# Editing a helical minibinder against a bacterial carrier domain-containing protein

## The starting design and how it sits

The starting design is a 93-residue minibinder that lays two helices against its target, a bacterial carrier domain-containing protein. All structures and binding effects described here are computed rather than measured.

Target sequence, possibly one domain of the protein: MTEQEILDALTRILRDLLADDSIVLTMETRRDDVDGWDSFTYVNFIAVAEMELGVRFSVTDVESFENVGAIVSQAQALRR

Starting binder sequence: SLEEIERKYERATEKFFYLLRRGVENTKKDIETIEGLIEKVEEAEGEDLEELIKKLKKRIDVFIRYTSAYLEKVVRDYIEELENLAEELEALN

Here is the predicted structure of the unmutated complex.
């Protein structure tokens, strides 16, 4: 999957979880940039992303993610 | 140190139960949404009924998949944290 394809998938997941079709994710988006993206929603978001992308992030990976771009890059690396 | 391992254990366990509690709350909200769709299906006829049934099926499918993914991750992450702490504890010997 390309970087943009993963980003589009992540955007769809978050829109579904927050019931907000206006959300647009970029590689620079941080959790604080999106209303409602608290710690519970973040864990849920990561879980669904793992399922849909067919990858598994370690606890350490998730703790290191500073923005959406970090998630996309790690998902790409794990899918190769 | 033993004190640091105990502190990490307490934090991991608190996080685990917090995420389980929030997961139950979210599941209750999801079930209320599905019940609302069921009520609309019961009131509908003809073409509206067919469309509402399709929507209901999709909503149930999403609920099952997302809930399963969440619970699996929450449990898996907690087990991984406990395994890491067990390794740290053995390293003190």
């Amino acid at each position: 999957m390309t970087e943009q394809e993963i980003l589009d998938a992540l955007t769809r997941i978050l829109r579904d979880l927050l019931a907000d079709d206006s959300i647009v994710l970029t590689m620079e988006t941080r959790r604080d940039d999106v209303d409602g993206w608290d710690s519970f929603t973040y864990v849920n978001f990561i879980a669904v992303a793992e399922m849909e992308l067919g990858v598994r992030f370690s606890v350490t990976d998730v703790e290191s993610f500073e923005n959406v771009g970090a998630i996309v890059s790690q998902a790409q690396a794990l899918r190769r | 140190s033993l004190e640091e391992i105990e502190r990490k254990y307490e934090r991991a366990t608190e996080k685990f139960f917090y995420l389980l509690r929030r997961g139950v709350e979210n599941t209750k909200k999801d079930i209320e949404t599905i019940e609302g769709l069921i009520e609309k299906v019961e009131e509908a006829e003809g073409e509206d009924l067919e469309e509402l049934i399709k929507k209901l099926k999709k909503r149930i499918d999403v609920f099952i998949r997302y809930t399963s993914a969440y619970l699996e991750k929450v449990v898996r992450d907690y087990i991984e944290e406990l395994e890491n702490l067990a390794e740290e504890l053995e390293a003190l010997n």

On binder helix 1, Leu19 touches target Val43, while Arg22 and Asn26 lie against target Phe40. Arg22 also forms a salt bridge with target Asp38.

Helix 2 covers more ground. Its Tyr66 and Tyr70 rest on largely nonpolar surface, and Arg65, Glu72, Lys73 and Arg76 pair with charges on the target. Farther along, Asp77, Glu80 and Glu81 gather around target Val59.

Each variant is built on, and compared with, the best design so far, called the template. Edits are always in the binder, and target residues are labelled as such.

## Tyr66Phe and Lys73Gln

Together, Tyr66Phe and Lys73Gln are predicted to destabilize the complex greatly. In the template, Tyr66 hydrogen-bonds to target Asp16 and nestles against target Leu17, Val48 and Met51, while Lys73 forms a salt bridge with target Glu50.

Phenylalanine lacks the hydroxyl and glutamine lacks the charge, so two polar anchors may be lost at once. The variant cannot be placed reliably on the target, however, and neither edit can be blamed alone. Both are dropped.

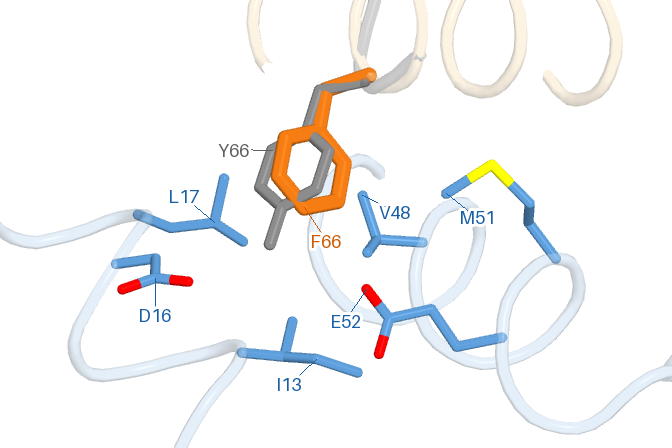
Tyr66Phe is laid onto the template's pose, with the old side chain gray, the new one orange, and target residues including Asp16, Leu17 and Val48 blue. The close-ups each come from a single predicted structure, whose polar contacts are dashed; the description keeps to bonds found in a majority of the models.

## Asp30Arg and Asp77Met

With Asp30Arg and Asp77Met, computed binding goes up. Asp30 has no lasting partner on the target, whereas the longer arginine hydrogen-bonds to target Asn44. Met77 keeps the aspartate's contact with target Val59 and also reaches target Val43, and a flexible nonpolar chain plausibly suits these valines better than a carboxylate does.

Other contacts shift too: Lys15 gains a salt bridge to target Glu63, for example, and Glu72 loses its bridge to target Arg56. The credit cannot be divided between the edits, and both enter the template.

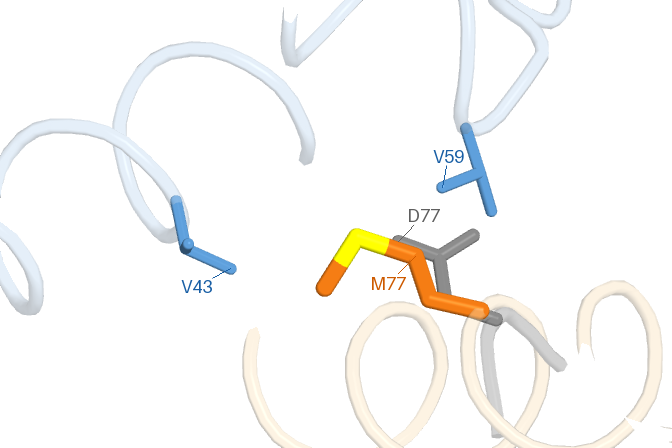
Asp77Met is shown with target Val43 and Val59.

## Thr33Glu and Val41Ile

Combining Thr33Glu with Val41Ile sends computed binding down. Neither helix 1 position touches the target consistently, before or after. Elsewhere, Lys58 loses contact with target Asp16, but the contacts offer no clear explanation. The template stays as it is.

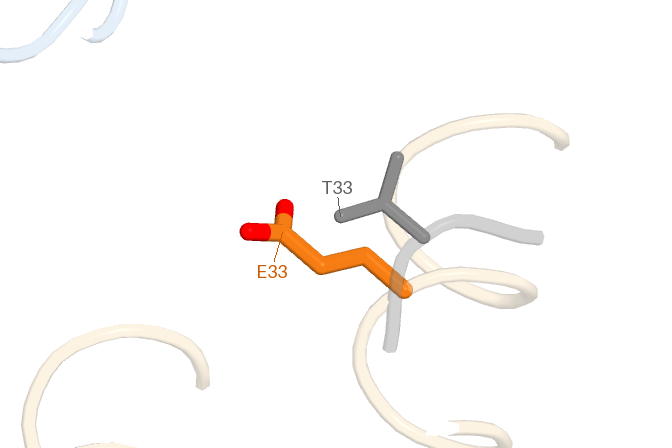
Thr33Glu is shown, with no target residue near enough to draw.

## Lys73Tyr

Lys73Tyr is predicted to destabilize the complex and is not kept. In the template, the lysine pairs with target Glu50 and hydrogen-bonds to the backbone of target Phe57. Tyrosine spreads over target Val43, Ile46, Ala47 and Glu50 but makes neither polar link, and Met77 loses both of its valine contacts. The added packing apparently cannot repay the lost charge and the disturbance one turn along the helix.

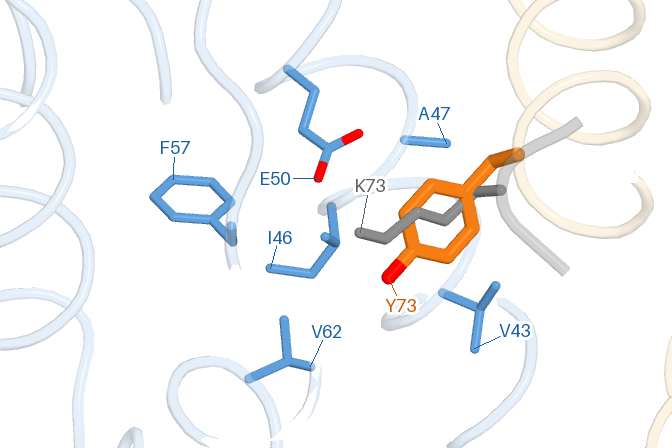
Lys73Tyr is shown among target Val43, Ile46, Ala47, Glu50 and Phe57.

## Asn26Leu and Tyr66Pro

When Asn26Leu and Tyr66Pro are made together, computed binding goes down steeply. No dependable bound arrangement emerges, so only the old contacts can guide us: Asn26 touches target Phe40, and Tyr66 engages target Asp16, Leu17, Asn44 and Val48. Proline removes the aromatic ring and lacks the backbone NH that a helix normally uses. That makes it the likelier cause, although this pair does not isolate it. Neither edit is retained.

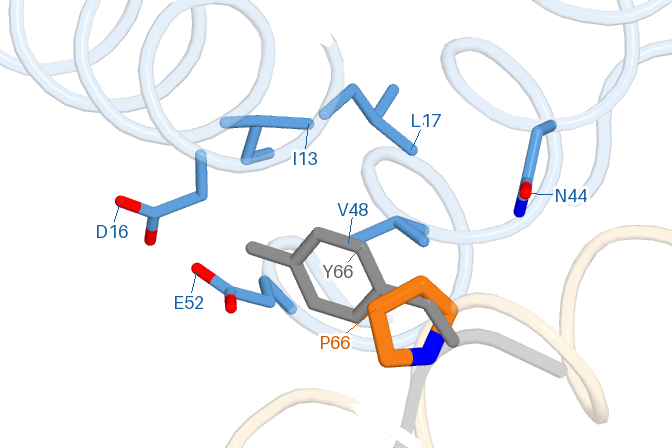
Tyr66Pro is laid onto the template's pose beside target Asp16, Leu17, Asn44 and Val48.

## Arg22Val and Asn26Phe

The pair Arg22Val and Asn26Phe is predicted to destabilize the complex. Both positions still touch target Phe40, but the salt bridge to target Asp38 disappears, as do the contacts of Tyr18 with target Ser39 and Lys58 with target Asp16. Valine is short and a poor helix former, and phenylalanine may be too bulky here. Either could contribute, and both are set aside.

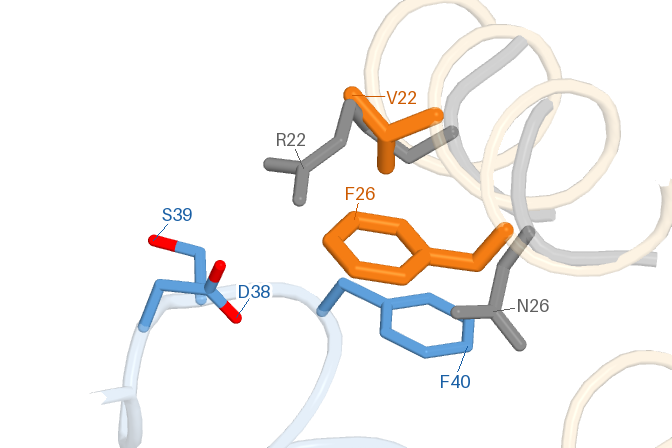
Arg22Val and Asn26Phe are shown with target Asp38, Ser39 and Phe40.

## Arg22Leu

Arg22Leu is predicted to stabilize the complex. Leucine gives up the salt bridge to target Asp38 while staying against target Phe40. Arg30 now touches that ring as well, and Arg59 reaches target Ala19, although Tyr18 loses its hydrogen bond to target Ser39.

The salt bridge is evidently dispensable, so its loss alone is unlikely to explain the previous variant. Leucine may offer the aromatic ring a better nonpolar partner while also favoring the helix. It joins the template.

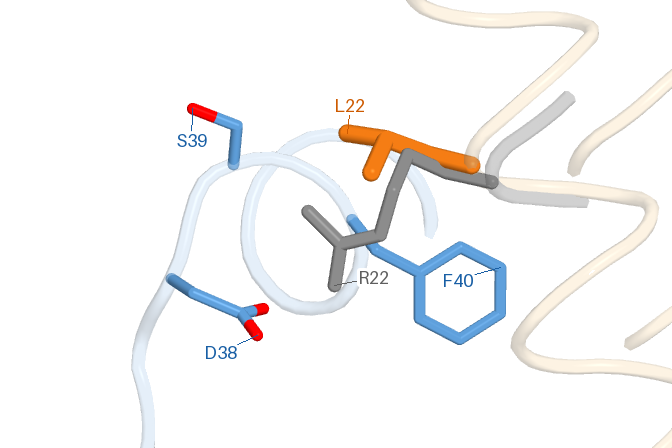
Arg22Leu is shown beside target Asp38, Ser39 and Phe40.

## Lys73Met and Arg76Lys

With Lys73Met and Arg76Lys, computed binding goes down. Methionine lies against target Val43 and Ala47 but loses the lysine's links to target Glu50 and Phe57, and Met77 slips off target Val43. Lys76 preserves the arginine's salt bridge to target Glu50. The resemblance to Lys73Tyr suggests that position 73 is responsible, though a double edit cannot settle this. The pair is discarded.

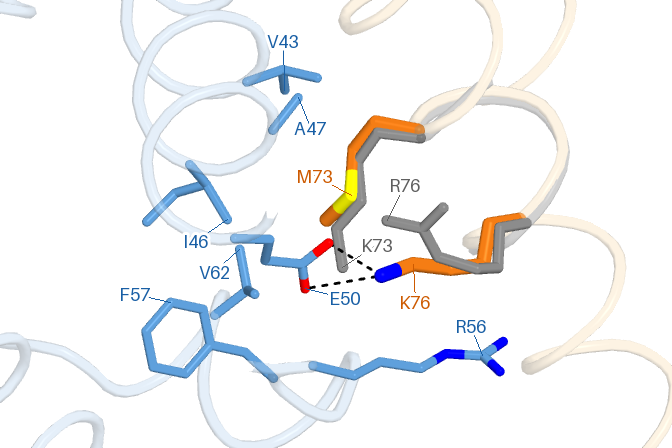
Lys73Met and Arg76Lys are shown with target Val43, Ala47, Glu50, Arg56 and Phe57.

## Thr33Glu and Glu81Ile

Thr33Glu with Glu81Ile leaves computed binding about level, and the template is unchanged. Position 33 still has no steady partner. Isoleucine keeps the contact with target Val59 and removes a negative charge near target Glu63, while Arg59 loses touch with target Ala19. Relieving the repulsion might be expected to help, but any benefit is either small or offset.

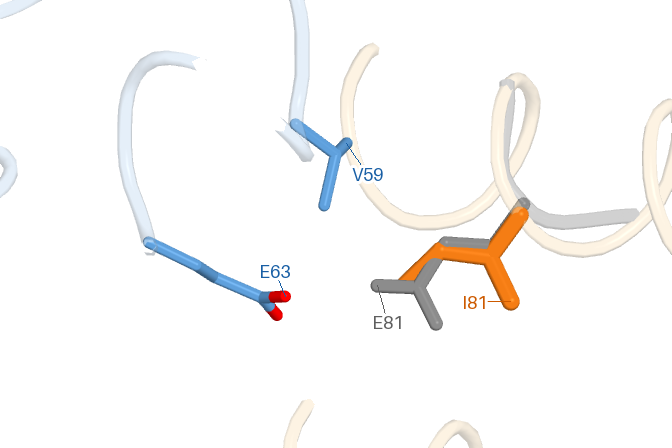
Glu81Ile is shown with target Val59 and Glu63.

## Glu81Asn

Glu81Asn makes essentially no difference to computed binding and is not adopted. Asparagine also touches target Val59 and removes the like charge near target Glu63. Since charged, nonpolar and neutral polar residues all appear in similarly ranked designs, position 81 seems to be a tolerant edge of the interface.

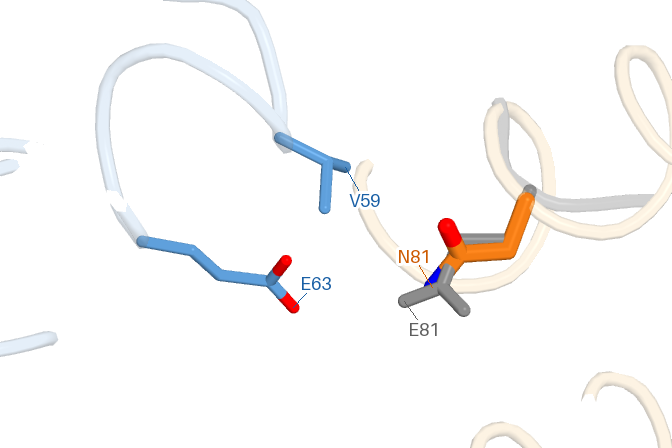
Glu81Asn is shown beside target Val59 and Glu63.

## Arg30Leu

After Arg30Leu, computed binding goes down. Arginine lies against target Phe40 and hydrogen-bonds to target Asn44, whereas leucine holds no lasting contact. The backbone hydrogen bond between Tyr66 and target Asn44 also disappears. Position 30 probably needs reach and a polar tip, so arginine stays.

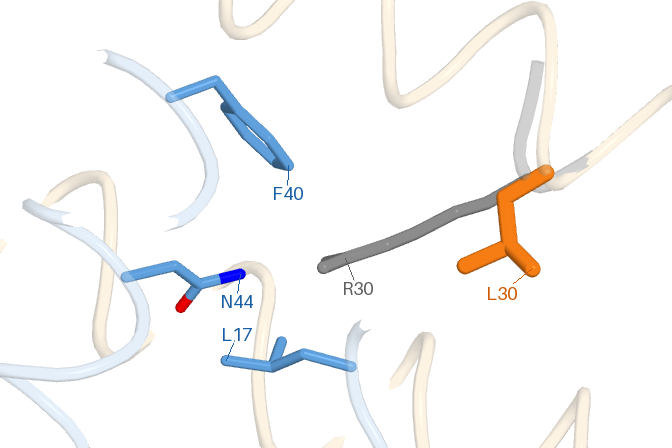
Arg30Leu is shown with target Leu17, Phe40 and Asn44.

## Arg76Lys

On its own, Arg76Lys is predicted to leave the complex about as stable as before. Arginine pairs with target Glu50 but also sits against the positive target Arg56. Here lysine loses the salt bridge and only grazes that arginine, so attraction and repulsion may fade together. The template keeps Arg76, and the result points to Lys73Met as the costly member of the earlier pair.

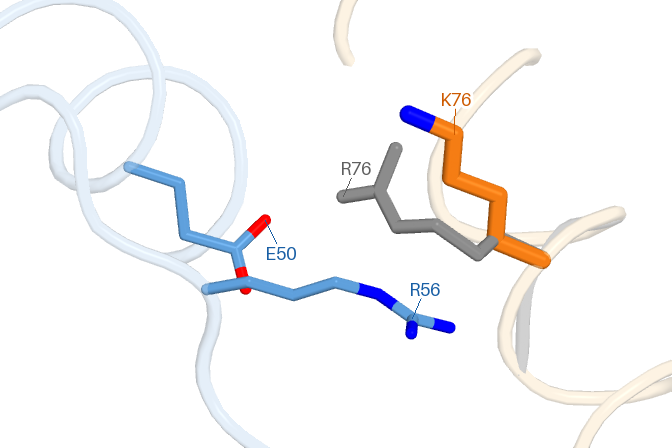
Arg76Lys is shown with target Glu50 and Arg56.

## Ser68Pro

Ser68Pro sends computed binding up and is carried forward. Neither serine nor proline has a steady contact with the target, so the contacts do not explain the gain. Proline might subtly bend or reposition helix 2, but that is conjecture, and proline within a helix is usually unfavorable.

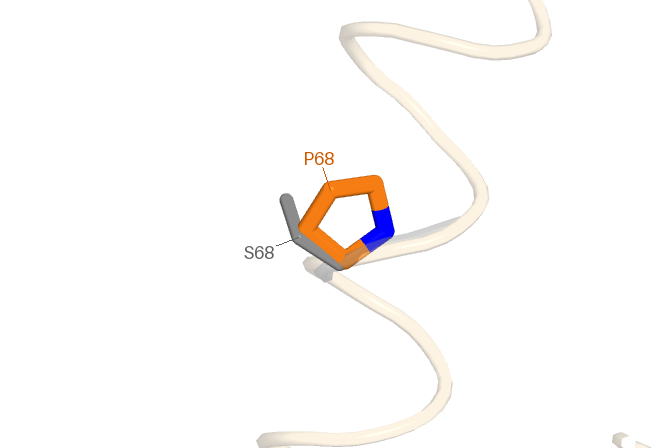
Ser68Pro is shown, with no target residue within drawing distance.

## Tyr70Trp

Tyr70Trp is predicted to destabilize the complex severely. Tyrosine fits against target Phe40, Val43 and Asn44. Tryptophan keeps the phenylalanine and asparagine contacts but loses the valine, and a new contact between Leu19 and target Ser39 does not make up for it. The site seems to select for shape, with the larger ring system unable to settle in the same way. Tyr70 remains.

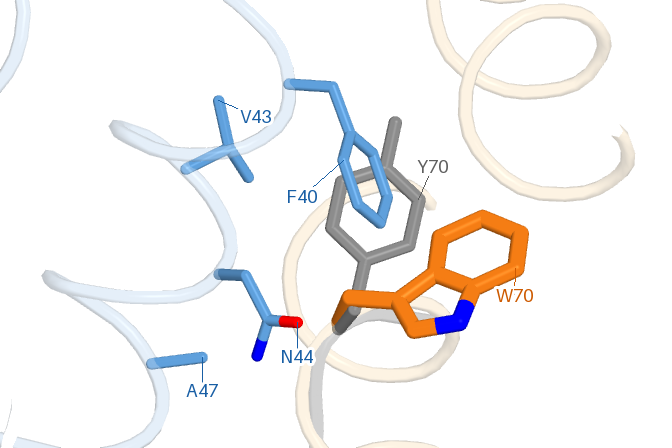
Tyr70Trp is shown among target Phe40, Val43, Asn44 and Ala47.

## Tyr66Pro

With Tyr66Pro alone, computed binding goes down sharply. Proline only brushes target Asn44 and Val48, giving up the hydrogen bond to target Asp16 and the packing against target Leu17. Arg30 and Arg59 also lose their hydrogen bonds to the target.

This edit is therefore damaging without Asn26Leu, and it is rejected. Because proline is favorable at nearby position 68, the loss of tyrosine's contacts is a more convincing explanation than any blanket intolerance of proline in this helix.

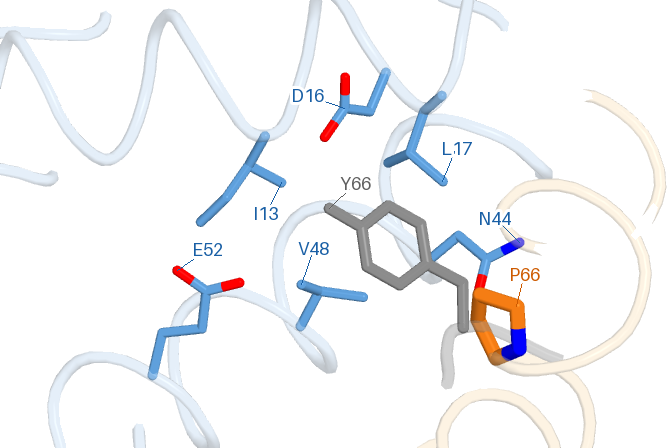
Tyr66Pro is shown with target Asp16, Leu17, Asn44 and Val48.

## Arg30Val

Arg30Val is predicted to destabilize the complex. Like leucine, valine loses the contacts with target Phe40 and Asn44, and the backbone hydrogen bond between Tyr66 and target Asn44 goes with them. Two shorter nonpolar residues now behave alike, supporting the inference that length and hydrogen bonding matter here. The template retains arginine.

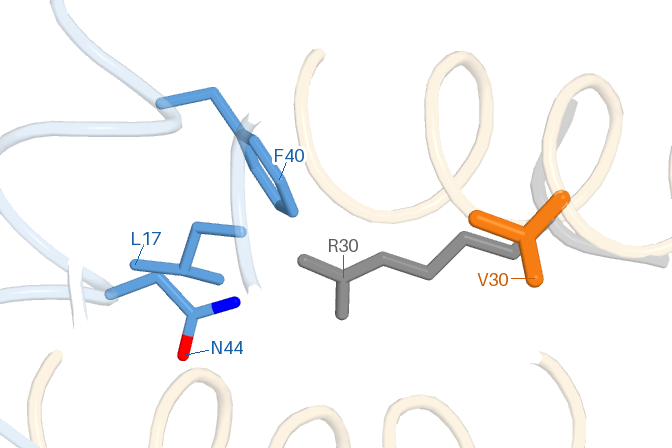
Arg30Val is shown beside target Leu17, Phe40 and Asn44.

## Met77Lys

Met77Lys drives computed binding far down and is not kept. Methionine spans target Val43 and Val59, while the lysine variant has no trustworthy placement on the target. The two side chains are similarly long and flexible, so the likely problem is bringing a charge onto a nonpolar patch.

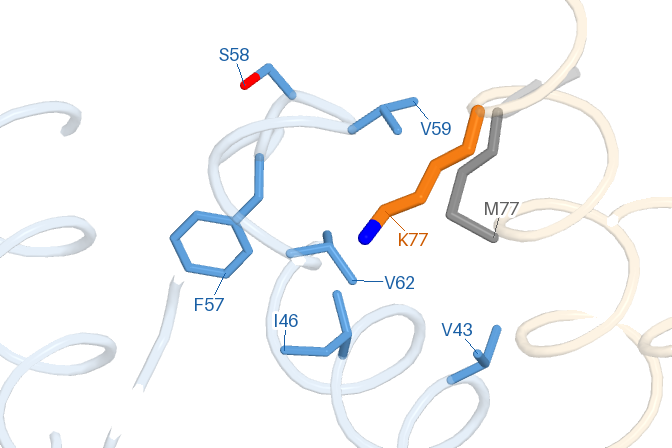
Met77Lys is laid onto the template's pose near target Val43, Ile46, Val59 and Val62.

## The resulting design

The best design carries Arg22Leu, Asp30Arg, Ser68Pro and Asp77Met. Its computed binding is far above that of the start, and its interface is predicted with confidence.

Final binder sequence: SLEEIERKYERATEKFFYLLRLGVENTKKRIETIEGLIEKVEEAEGEDLEELIKKLKKRIDVFIRYTPAYLEKVVRMYIEELENLAEELEALN

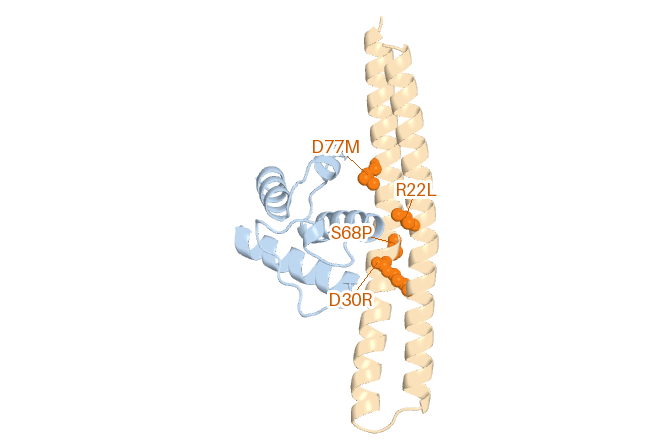
The whole final complex is shown with the target pale blue, the binder pale orange, and the side chains that differ from the start as orange spheres.

## What this target wants from a binder

The predictions favor well-fitted nonpolar contacts over target Phe40, Val43 and Val59. On the binder, that means leucine at 22, tyrosine at 70 and an uncharged, flexible chain such as methionine at 77.

Around this patch, they favor side chains that combine packing with a polar link: Tyr66 to target Asp16, Arg30 to target Asn44, and Lys73 to target Glu50 and the backbone of target Phe57. Binder positions 76 and 81 tolerate the replacements tried, and Pro68 is favored for reasons the contacts do not reveal.

The predictions argue against proline at 66, tryptophan at 70, lysine at 77, shorter nonpolar residues at 30, and removing the positive charge at 73. Added hydrophobicity is favored only selectively, where the side chain fits the target surface and leaves these polar anchors in place.